# Nanobody substitutions against a Chloroflexota protein

How can a nanobody hold a surface where exposed hydrophobic side chains lie among acidic and polar ones? Burying the first kind is rewarding, but burying the second costs energy unless they find partners. That is the problem posed by a largely β-strand face of the gamma-butyrobetaine hydroxylase-like N-terminal domain-containing protein from Chloroflexota.

Target: MTELIKPKDIQTNNSVVVINWEDGHKSIYGARDLRLRCPCAQCIDEWTGEARLDQNTVPTQVEAVEHMLVGNYAVQFLWSDVHYTGIYTFQVLRALCMCELCSSACQ

Starting nanobody: QVQLVESGGGLVQAGGSLRLSCAASGRLDDFILVGWFRQAPGKERDIVAAISIRKDKEYYADSVKGRFTISRDNAKNTVYLQMNSLKPEDTAVYYCNANYGSYEYGEYYESWGQGTQVTVSS

A model of the two together, with the target as the first chain:
């Protein structure tokens, strides 16, 4: 059974999203990179898994304006292009983590 | 529910200017983010500009940066879009959107205006 990895802290300043995880990992995401990976039905074809989102419609300087925890398993962002429908599970966010600890584990 | 009323659209020659207004029935300070979107015929509704009320920060689509300016007047509960150096590609119905409310169940709420037509002739 996979343990739920939870954030201690989520910061949405400037052009990055920072997550400090309870297990000591620290994730730093480019805001636009994360926005382009929005998993909502407007951005991803739920049937095929293909991107529906045209990258050209997402401003290069998009930011996360606000965030909100969803249950114990996910976070929702309000993006500066007024997009808010994506629910990012902590599993997905952790899989995207490029921190030193995660990079070492991939060796 | 908050109501949004856009005004200021019209027909203008390329290179011209228009100012759009979005009057809100509620207080601007109750919103998180107010934005302008546009929808050209046969296309999806795309972001143009947004203003974060709490952070007092403006955001622009790449295609309008330097030409458009979003601003607000809290006393009138109105958000403006000043559109300069207009191009035929800016022709669209422009919609005001307000995002507000974070509630216990993790939901954002939004309201849309009815839209105002902007037509830029070449």
């Amino acid at each position: 059974m996979t343990e739920l990895i939870k954030p201690k802290d989520i910061q949405t300043n400037n052009s990055v999203v920072v997550i400090n995880w309870e297990d000591g990992h620290k994730s730093i995401y480019g805001a636009r990179d994360l926005r382009l990976r929005c998993p909502c039905a407007q951005c991803i074809d739920e049937w095929t898994g293909e991107a529906r989102l045209d990258q050209n419609t997402v401003p290069t300087q998009v930011e996360a304006v606000e965030h909100m925890l969803v249950g114990n398993y996910a976070v929702q962002f309000l993006w500066s292009d007024v997009h808010y429908t994506g629910i990012y599970t902590f599993q997905v966010l952790r899989a995207l983590c490029m921190c030193e600890l995660c990079s070492s584990a991939c060796q | 529910q908050v109501q949004l009323v856009e005004s200021g659209g019209g027909l203008v020659q390329a290179g011209g200017s228009l100012r759009l207004s979005c009057a809100a029935s509620g207080r601007l300070d109750d919103f998180i983010l107010v934005g302008w979107f546009r929808q050209a015929p046969g296309k999806e509704r795309d972001i143009v500009a947004a203003i974060s009320i709490r952070k007092d920060k403006e955001y622009y689509a790449d295609s309008v940066k330097g030409r458009f300016t979003i601003s607000r007047d809290n006393a009138k509960n109105t958000v403006y879009l000043q559109m300069n150096s207009l191009k035929p590609e800016d022709t669209a119905v422009y919609y005001c959107n307000a995002n507000y409310g974070s509630y216990e169940y993790g939901e954002y709420y939004e309201s849309w205006g009815q839209g105002t037509q902007v037509t830029v002739s070449s």

Every structure and binding outcome here is computed, and none is measured. Numbering is sequential along each chain rather than following an antibody scheme. All substitutions are in the binder, and each mutant is built from and compared with the reference, the best design so far.

## 1. I32L+L33K+S52I

In CDR1, Ile32 rests on target Glu66 and Leu78, and Leu33 on target Val65, Leu78, Ser80 and Val82. CDR2's Ser52 grazes target Val65. The mutant is predicted to weaken binding severely, and no reliable complex emerges. Burying lysine's charge in a hydrophobic patch is a plausible cause, though not isolated.

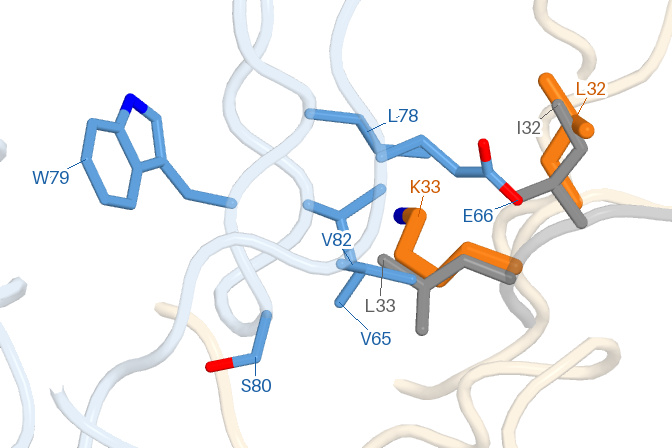
L33K and I32L overlaid on the earlier pose near target Val65, Leu78 and Val82, with old side chains gray, new ones orange and target residues blue. In every panel, a dashed line is a polar contact in that particular model; a bond that most other predictions lack is treated as absent in the text.

## 2. Y108I

Tyr108 in CDR3 lies across target Met68, Gln76, Leu78 and Tyr84. Isoleucine is computed to be highly unfavorable, leaving the binding mode uncertain. A short, branched chain probably cannot cover what a flat ring does.

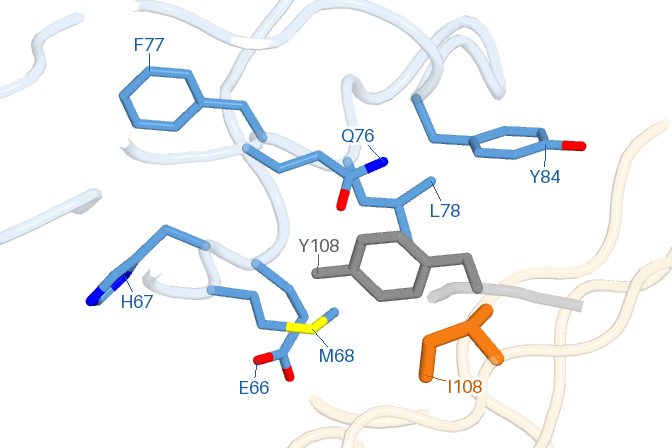
Y108I overlaid on the earlier pose near target Met68, Gln76, Leu78 and Tyr84.

## 3. S102D

Ser102 in CDR3 only brushes target Met68. The mutant is far inferior by the score and cannot be placed confidently. So marginal a contact does not explain the loss.

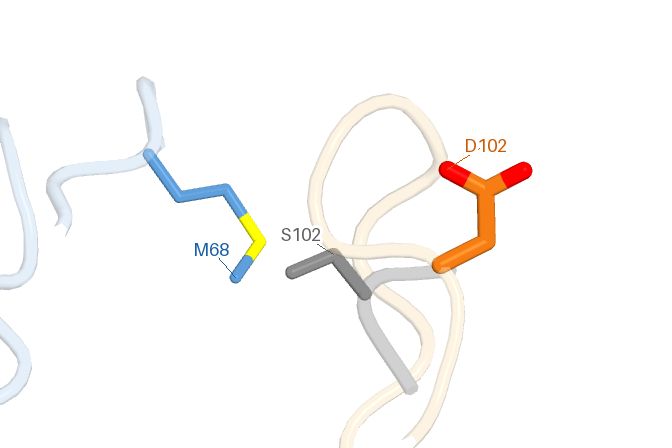
S102D overlaid on the earlier pose beside target Met68.

## 4. Y100M+S102D+Y108F

Tyr100 has no persistent target contact, Ser102 brushes target Met68, and Tyr108 covers target Met68, Gln76, Leu78 and Tyr84. This combination is predicted to strengthen binding and becomes the reference.

Phe108 keeps those partners and adds target Glu66, His67 and Phe77, while Met100 and Asp102 remain peripheral. Broader ring packing may help, but no substitution can be credited alone. Asp102, costly by itself, is tolerated in this setting.

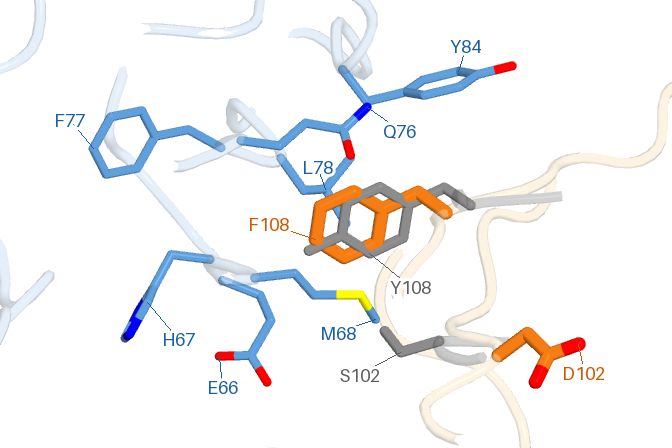
Y108F and S102D with target Glu66, His67, Met68, Leu78 and Tyr84.

## 5. L33I+Y59N+Y103F

Leu33 occupies the patch around target Val65, Leu78 and Val82. CDR2's Tyr59 hydrogen-bonds to target Glu63 and leans on target Val65 and Ser80, while CDR3's Tyr103 touches target Met68. The result is a much poorer predicted binder with no dependable pose. Altered branching at 33 or the missing ring at 59 could be responsible.

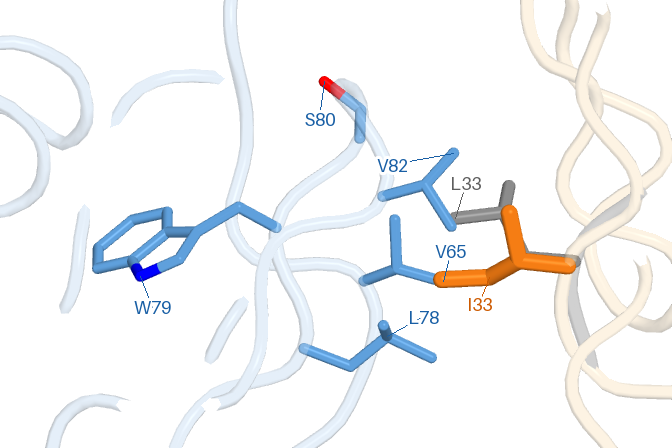
L33I overlaid on the earlier pose near target Val65, Leu78 and Val82.

## 6. N99V

Asn99 in CDR3 sits against target Leu78. Valine is computed to be favorable, and this mutant becomes the reference. The Leu78 contact persists, and a nonpolar side chain likely suits it better than an amide that must shed water. The gain comes even though binder Lys55 loses its hydrogen bond to the target Val65 backbone and binder Phe108 leaves target Phe77.

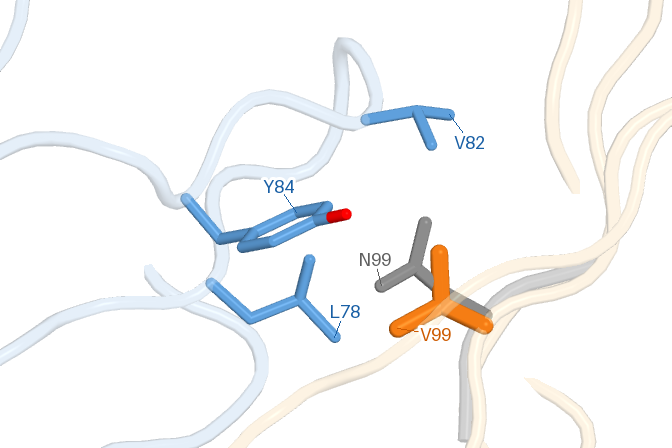
N99V with target Leu78, Val82 and Tyr84.

## 7. G101L+F108Y+Y109V

Gly101 and Tyr109 skim target Met68 and Tyr84, respectively, while Phe108 spans target Glu66, His67, Met68, Gln76, Leu78 and Tyr84. Predicted binding is essentially unchanged, so the reference stays. Leu101 reaches Met68, but Tyr108 gives up Glu66 and His67, and binder Tyr103 loses Met68 and a hydrogen bond to target Glu66. Gains and losses may cancel.

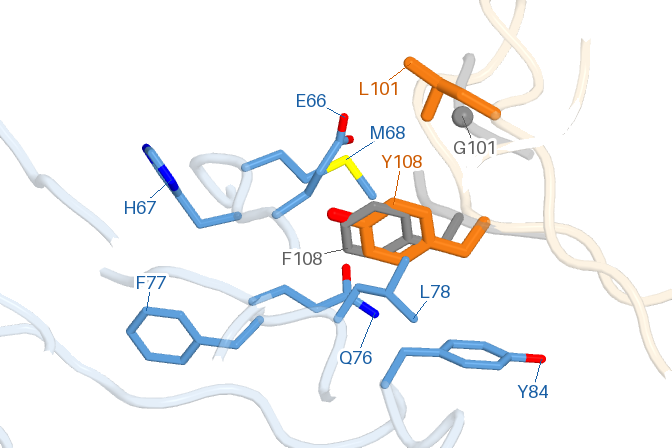
F108Y and G101L with target Glu66, Met68, Leu78 and Tyr84.

## 8. V99M+F108Y+E110H

Val99 touches target Leu78, Phe108 covers the patch from target Met68 to Tyr84, and CDR3's Glu110 hydrogen-bonds to that tyrosine. The mutant is far inferior by the score.

Met99 extends to target Tyr84, and Tyr108 hydrogen-bonds to target Glu66 and the His67 backbone. However, His110 lacks the bond to Tyr84, and binder Leu33 leaves target Val65. Since mutant 7 tolerates Tyr108, crowding at 99 or the lost bond at 110 seems the likelier cause.

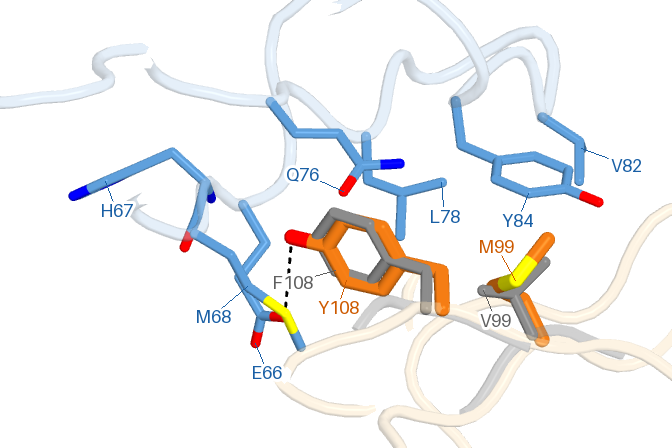
F108Y and V99M with target Glu66, His67, Leu78 and Tyr84.

## 9. S52L+Y103F+F108E

Ser52 grazes target Val65, Tyr103 engages target Glu66 and Met68, and Phe108 covers the neighboring hydrophobic patch. These substitutions are predicted to weaken binding sharply. Glu108 makes no lasting contact, Phe103 cannot hydrogen-bond, and binder Leu33, Tyr59 and Val99 each lose a partner. A carboxylate on a nonpolar surface near target Glu66 is the leading suspect.

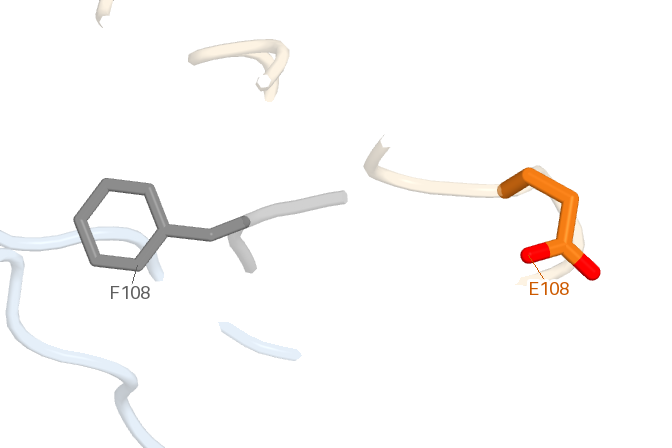
F108E with the old binder overlaid on the new pose and no target residue near enough to draw.

## 10. E107Y+F108Y+E110S

Glu107 brushes target Met68, Phe108 lies over target Met68, Leu78 and Tyr84, and Glu110 hydrogen-bonds to Tyr84. The outcome is level by the score, and the reference stands. Tyr107 stays peripheral, Tyr108 makes the same hydrogen bonds as in mutant 8, and Ser110 preserves the bond to Tyr84. That bond may matter more than the charge at 110.

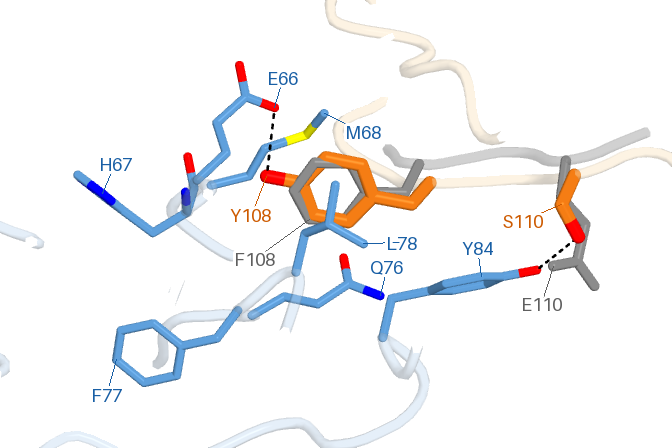
F108Y and E110S with target Glu66, His67, Met68 and Tyr84.

## 11. I32L+R54S+Y59W

Ile32 touches target Leu78, CDR2's Arg54 skims target Glu66, and Tyr59 hydrogen-bonds to target Glu63 while resting on target Val65 and Ser80. The set is computed to be neutral and is not kept. Trp59 retains the packing without the hydrogen bond, and Leu32 adds target Glu66. Small packing gains by binder Ile47, Lys55 and Val99 may also compensate.

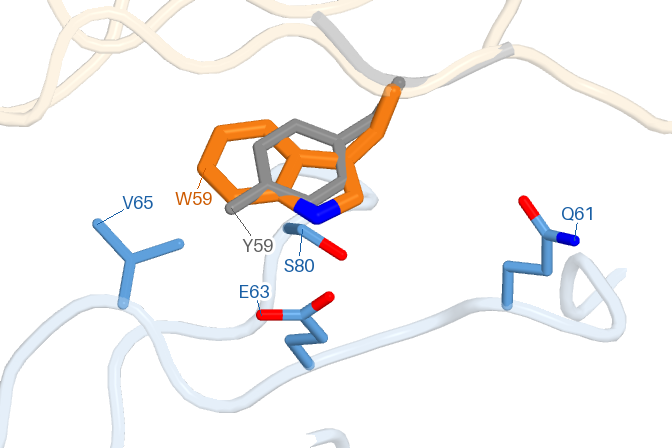
Y59W with target Gln61, Glu63, Val65 and Ser80.

## 12. G106E

Gly106 in CDR3 lightly touches target Met68, Leu69 and Gln76. Glutamate gives a comparable predicted binder and is not adopted. It hydrogen-bonds to the target Gly71 backbone, but at the interface's edge such a bond probably just replaces one with water.

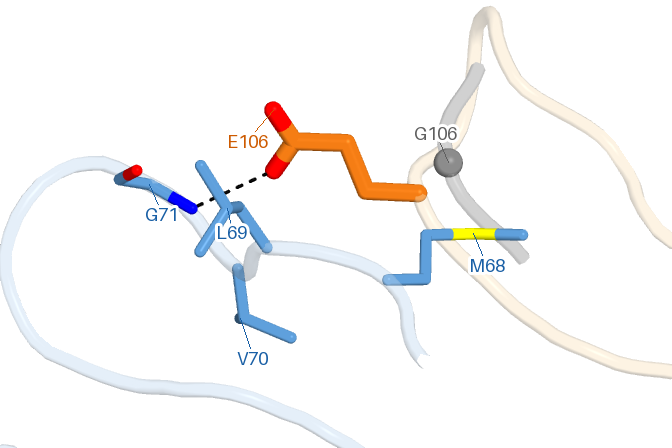
G106E with target Met68, Leu69, Val70 and Gly71.

## 13. L33F+R54S+E58K

Leu33 sits among target Val65, Leu78, Ser80 and Val82, Arg54 skims target Glu66, and Glu58 has no regular target partner. The mutant is a far poorer predicted binder. Phe33 keeps the same neighbors and Lys58 gains none, so the contacts leave the loss unexplained. With R54S tolerated in mutant 11, an oversized ring at 33 or the charge reversal at 58 is more suspect.

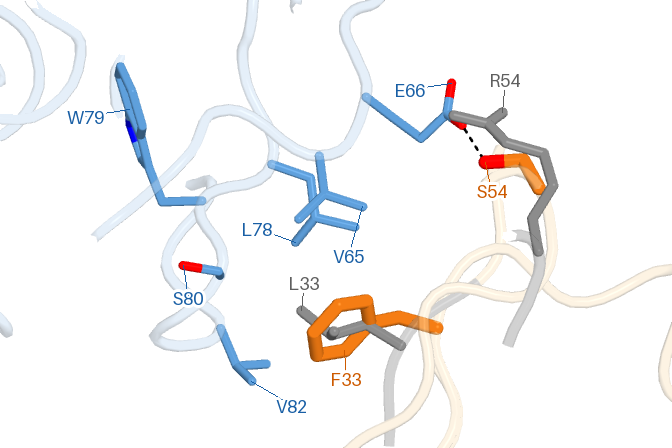
L33F and R54S with target Val65, Glu66, Leu78 and Val82.

## 14. F108I

Phe108 contacts target Glu66, His67, Met68, Gln76, Leu78 and Tyr84. Isoleucine is predicted to weaken binding. Only Met68 and Tyr84 remain in reach, while binder Leu33 loses target Val65 and binder Tyr103 loses its hydrogen bond. As in mutant 2, hydrophobicity alone seems insufficient without a ring's breadth.

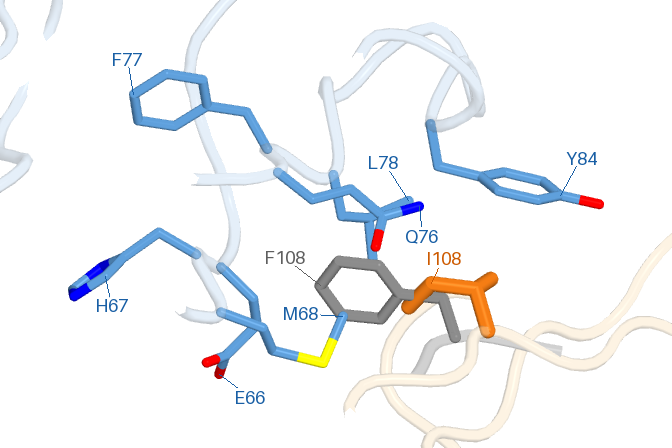
F108I with target Met68, Gln76, Leu78 and Tyr84.

## 15. E107A

Glu107 has only a glancing contact with target Met68. Alanine makes no appreciable difference by the score and is not retained. It merely skims target Met68 and Gln76, suggesting that this side chain contributes little.

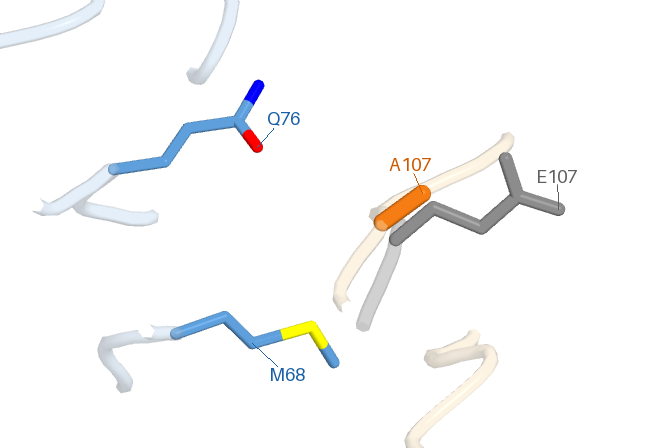
E107A with target Met68 and Gln76.

## 16. G101Y+G106Q+F108V

Both glycines lie at the margin of target Met68, while Phe108 covers that residue along with target Leu78 and Tyr84. The combination is computed to be unfavorable. Tyr101 gains Met68 as binder Tyr103 loses it, and Val108 holds only Tyr84. Losing the ring at 108 is again the likely cost.

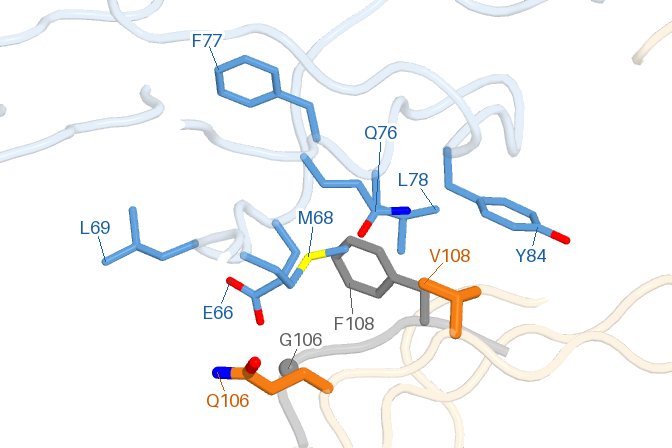
F108V and G106Q with target Met68, Leu69, Leu78 and Tyr84.

## 17. G101D

Gly101 brushes target Met68. Aspartate leaves predicted binding about where it was, and the reference holds. Asp101 rests on Met68 but approaches the like-charged target Glu66, and binder Tyr103 loses both contacts. New packing, including binder Lys55 on target Val65, may offset these costs.

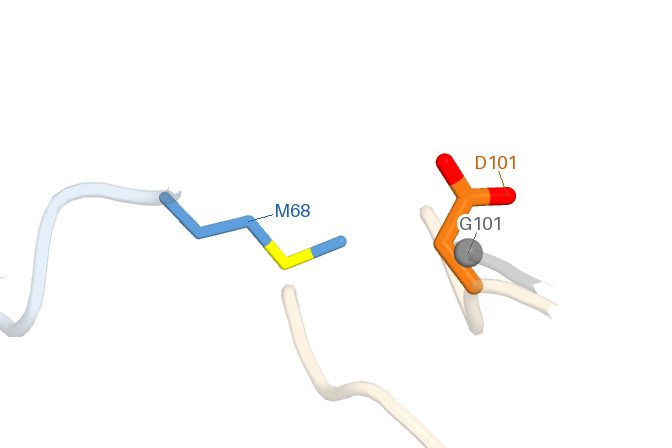
G101D beside target Met68.

## 18. R54H+G101W+Y103N

Arg54 and Gly101 graze target Glu66 and Met68, respectively, and Tyr103 engages both. The mutant is a similar predicted binder and is not carried forward. His54 and Asn103 make no sustained contact, but Trp101 settles on Met68 and binder Lys55 regains its bond to the target Val65 backbone. Positions 101 and 103 appear to be alternative ways of covering Met68.

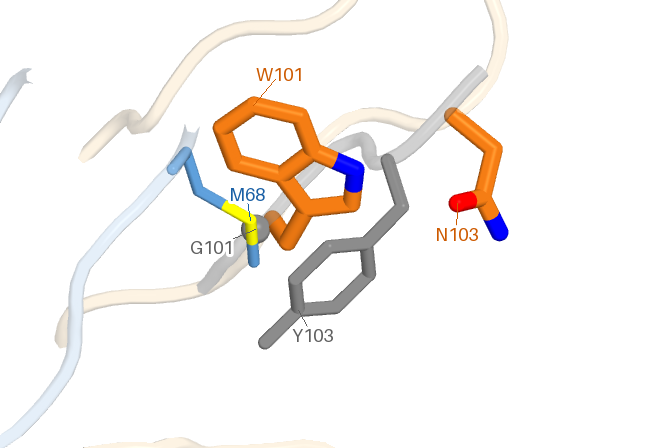
Y103N and G101W beside target Met68, with the old binder overlaid on the new pose.

## What this target wants

The best design is mutant 6, carrying N99V+Y100M+S102D+Y108F. It is a better predicted binder than the start, with a moderately confident interface.

Final nanobody: QVQLVESGGGLVQAGGSLRLSCAASGRLDDFILVGWFRQAPGKERDIVAAISIRKDKEYYADSVKGRFTISRDNAKNTVYLQMNSLKPEDTAVYYCNAVMGDYEYGEFYESWGQGTQVTVSS

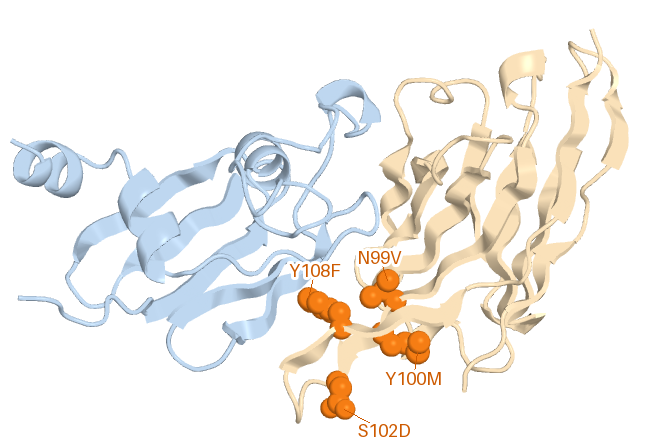
The final complex, with the target pale blue, the binder pale orange and side chains that differ from the start as orange spheres.

The predictions favor an aromatic ring at binder position 108, either phenylalanine or tyrosine, spread over target Met68, Gln76, Leu78 and Tyr84. They also favor compact, nonpolar valine at 99 against target Leu78. Leu33 is worth keeping on target Val65, Leu78 and Val82: every mutant replacing it fares much worse, although none changes it alone. Less firmly, the predictions support a ring at 59 and a hydrogen-bond partner for target Tyr84 at 110.

The binder's Lys57 salt bridge to target Glu63 is present in both the starting and final designs. So are framework contacts from Phe37, Ile47, Asp62 and Lys65 to target Val82, Pro59, Thr60 and Gln61, respectively. None of these five positions is tested.

The predictions argue against short branched side chains at 108 and charges on the hydrophobic patches. Rim positions 101, 106 and 107 tolerate varied chemistry, but extra contacts there bring no computed gain.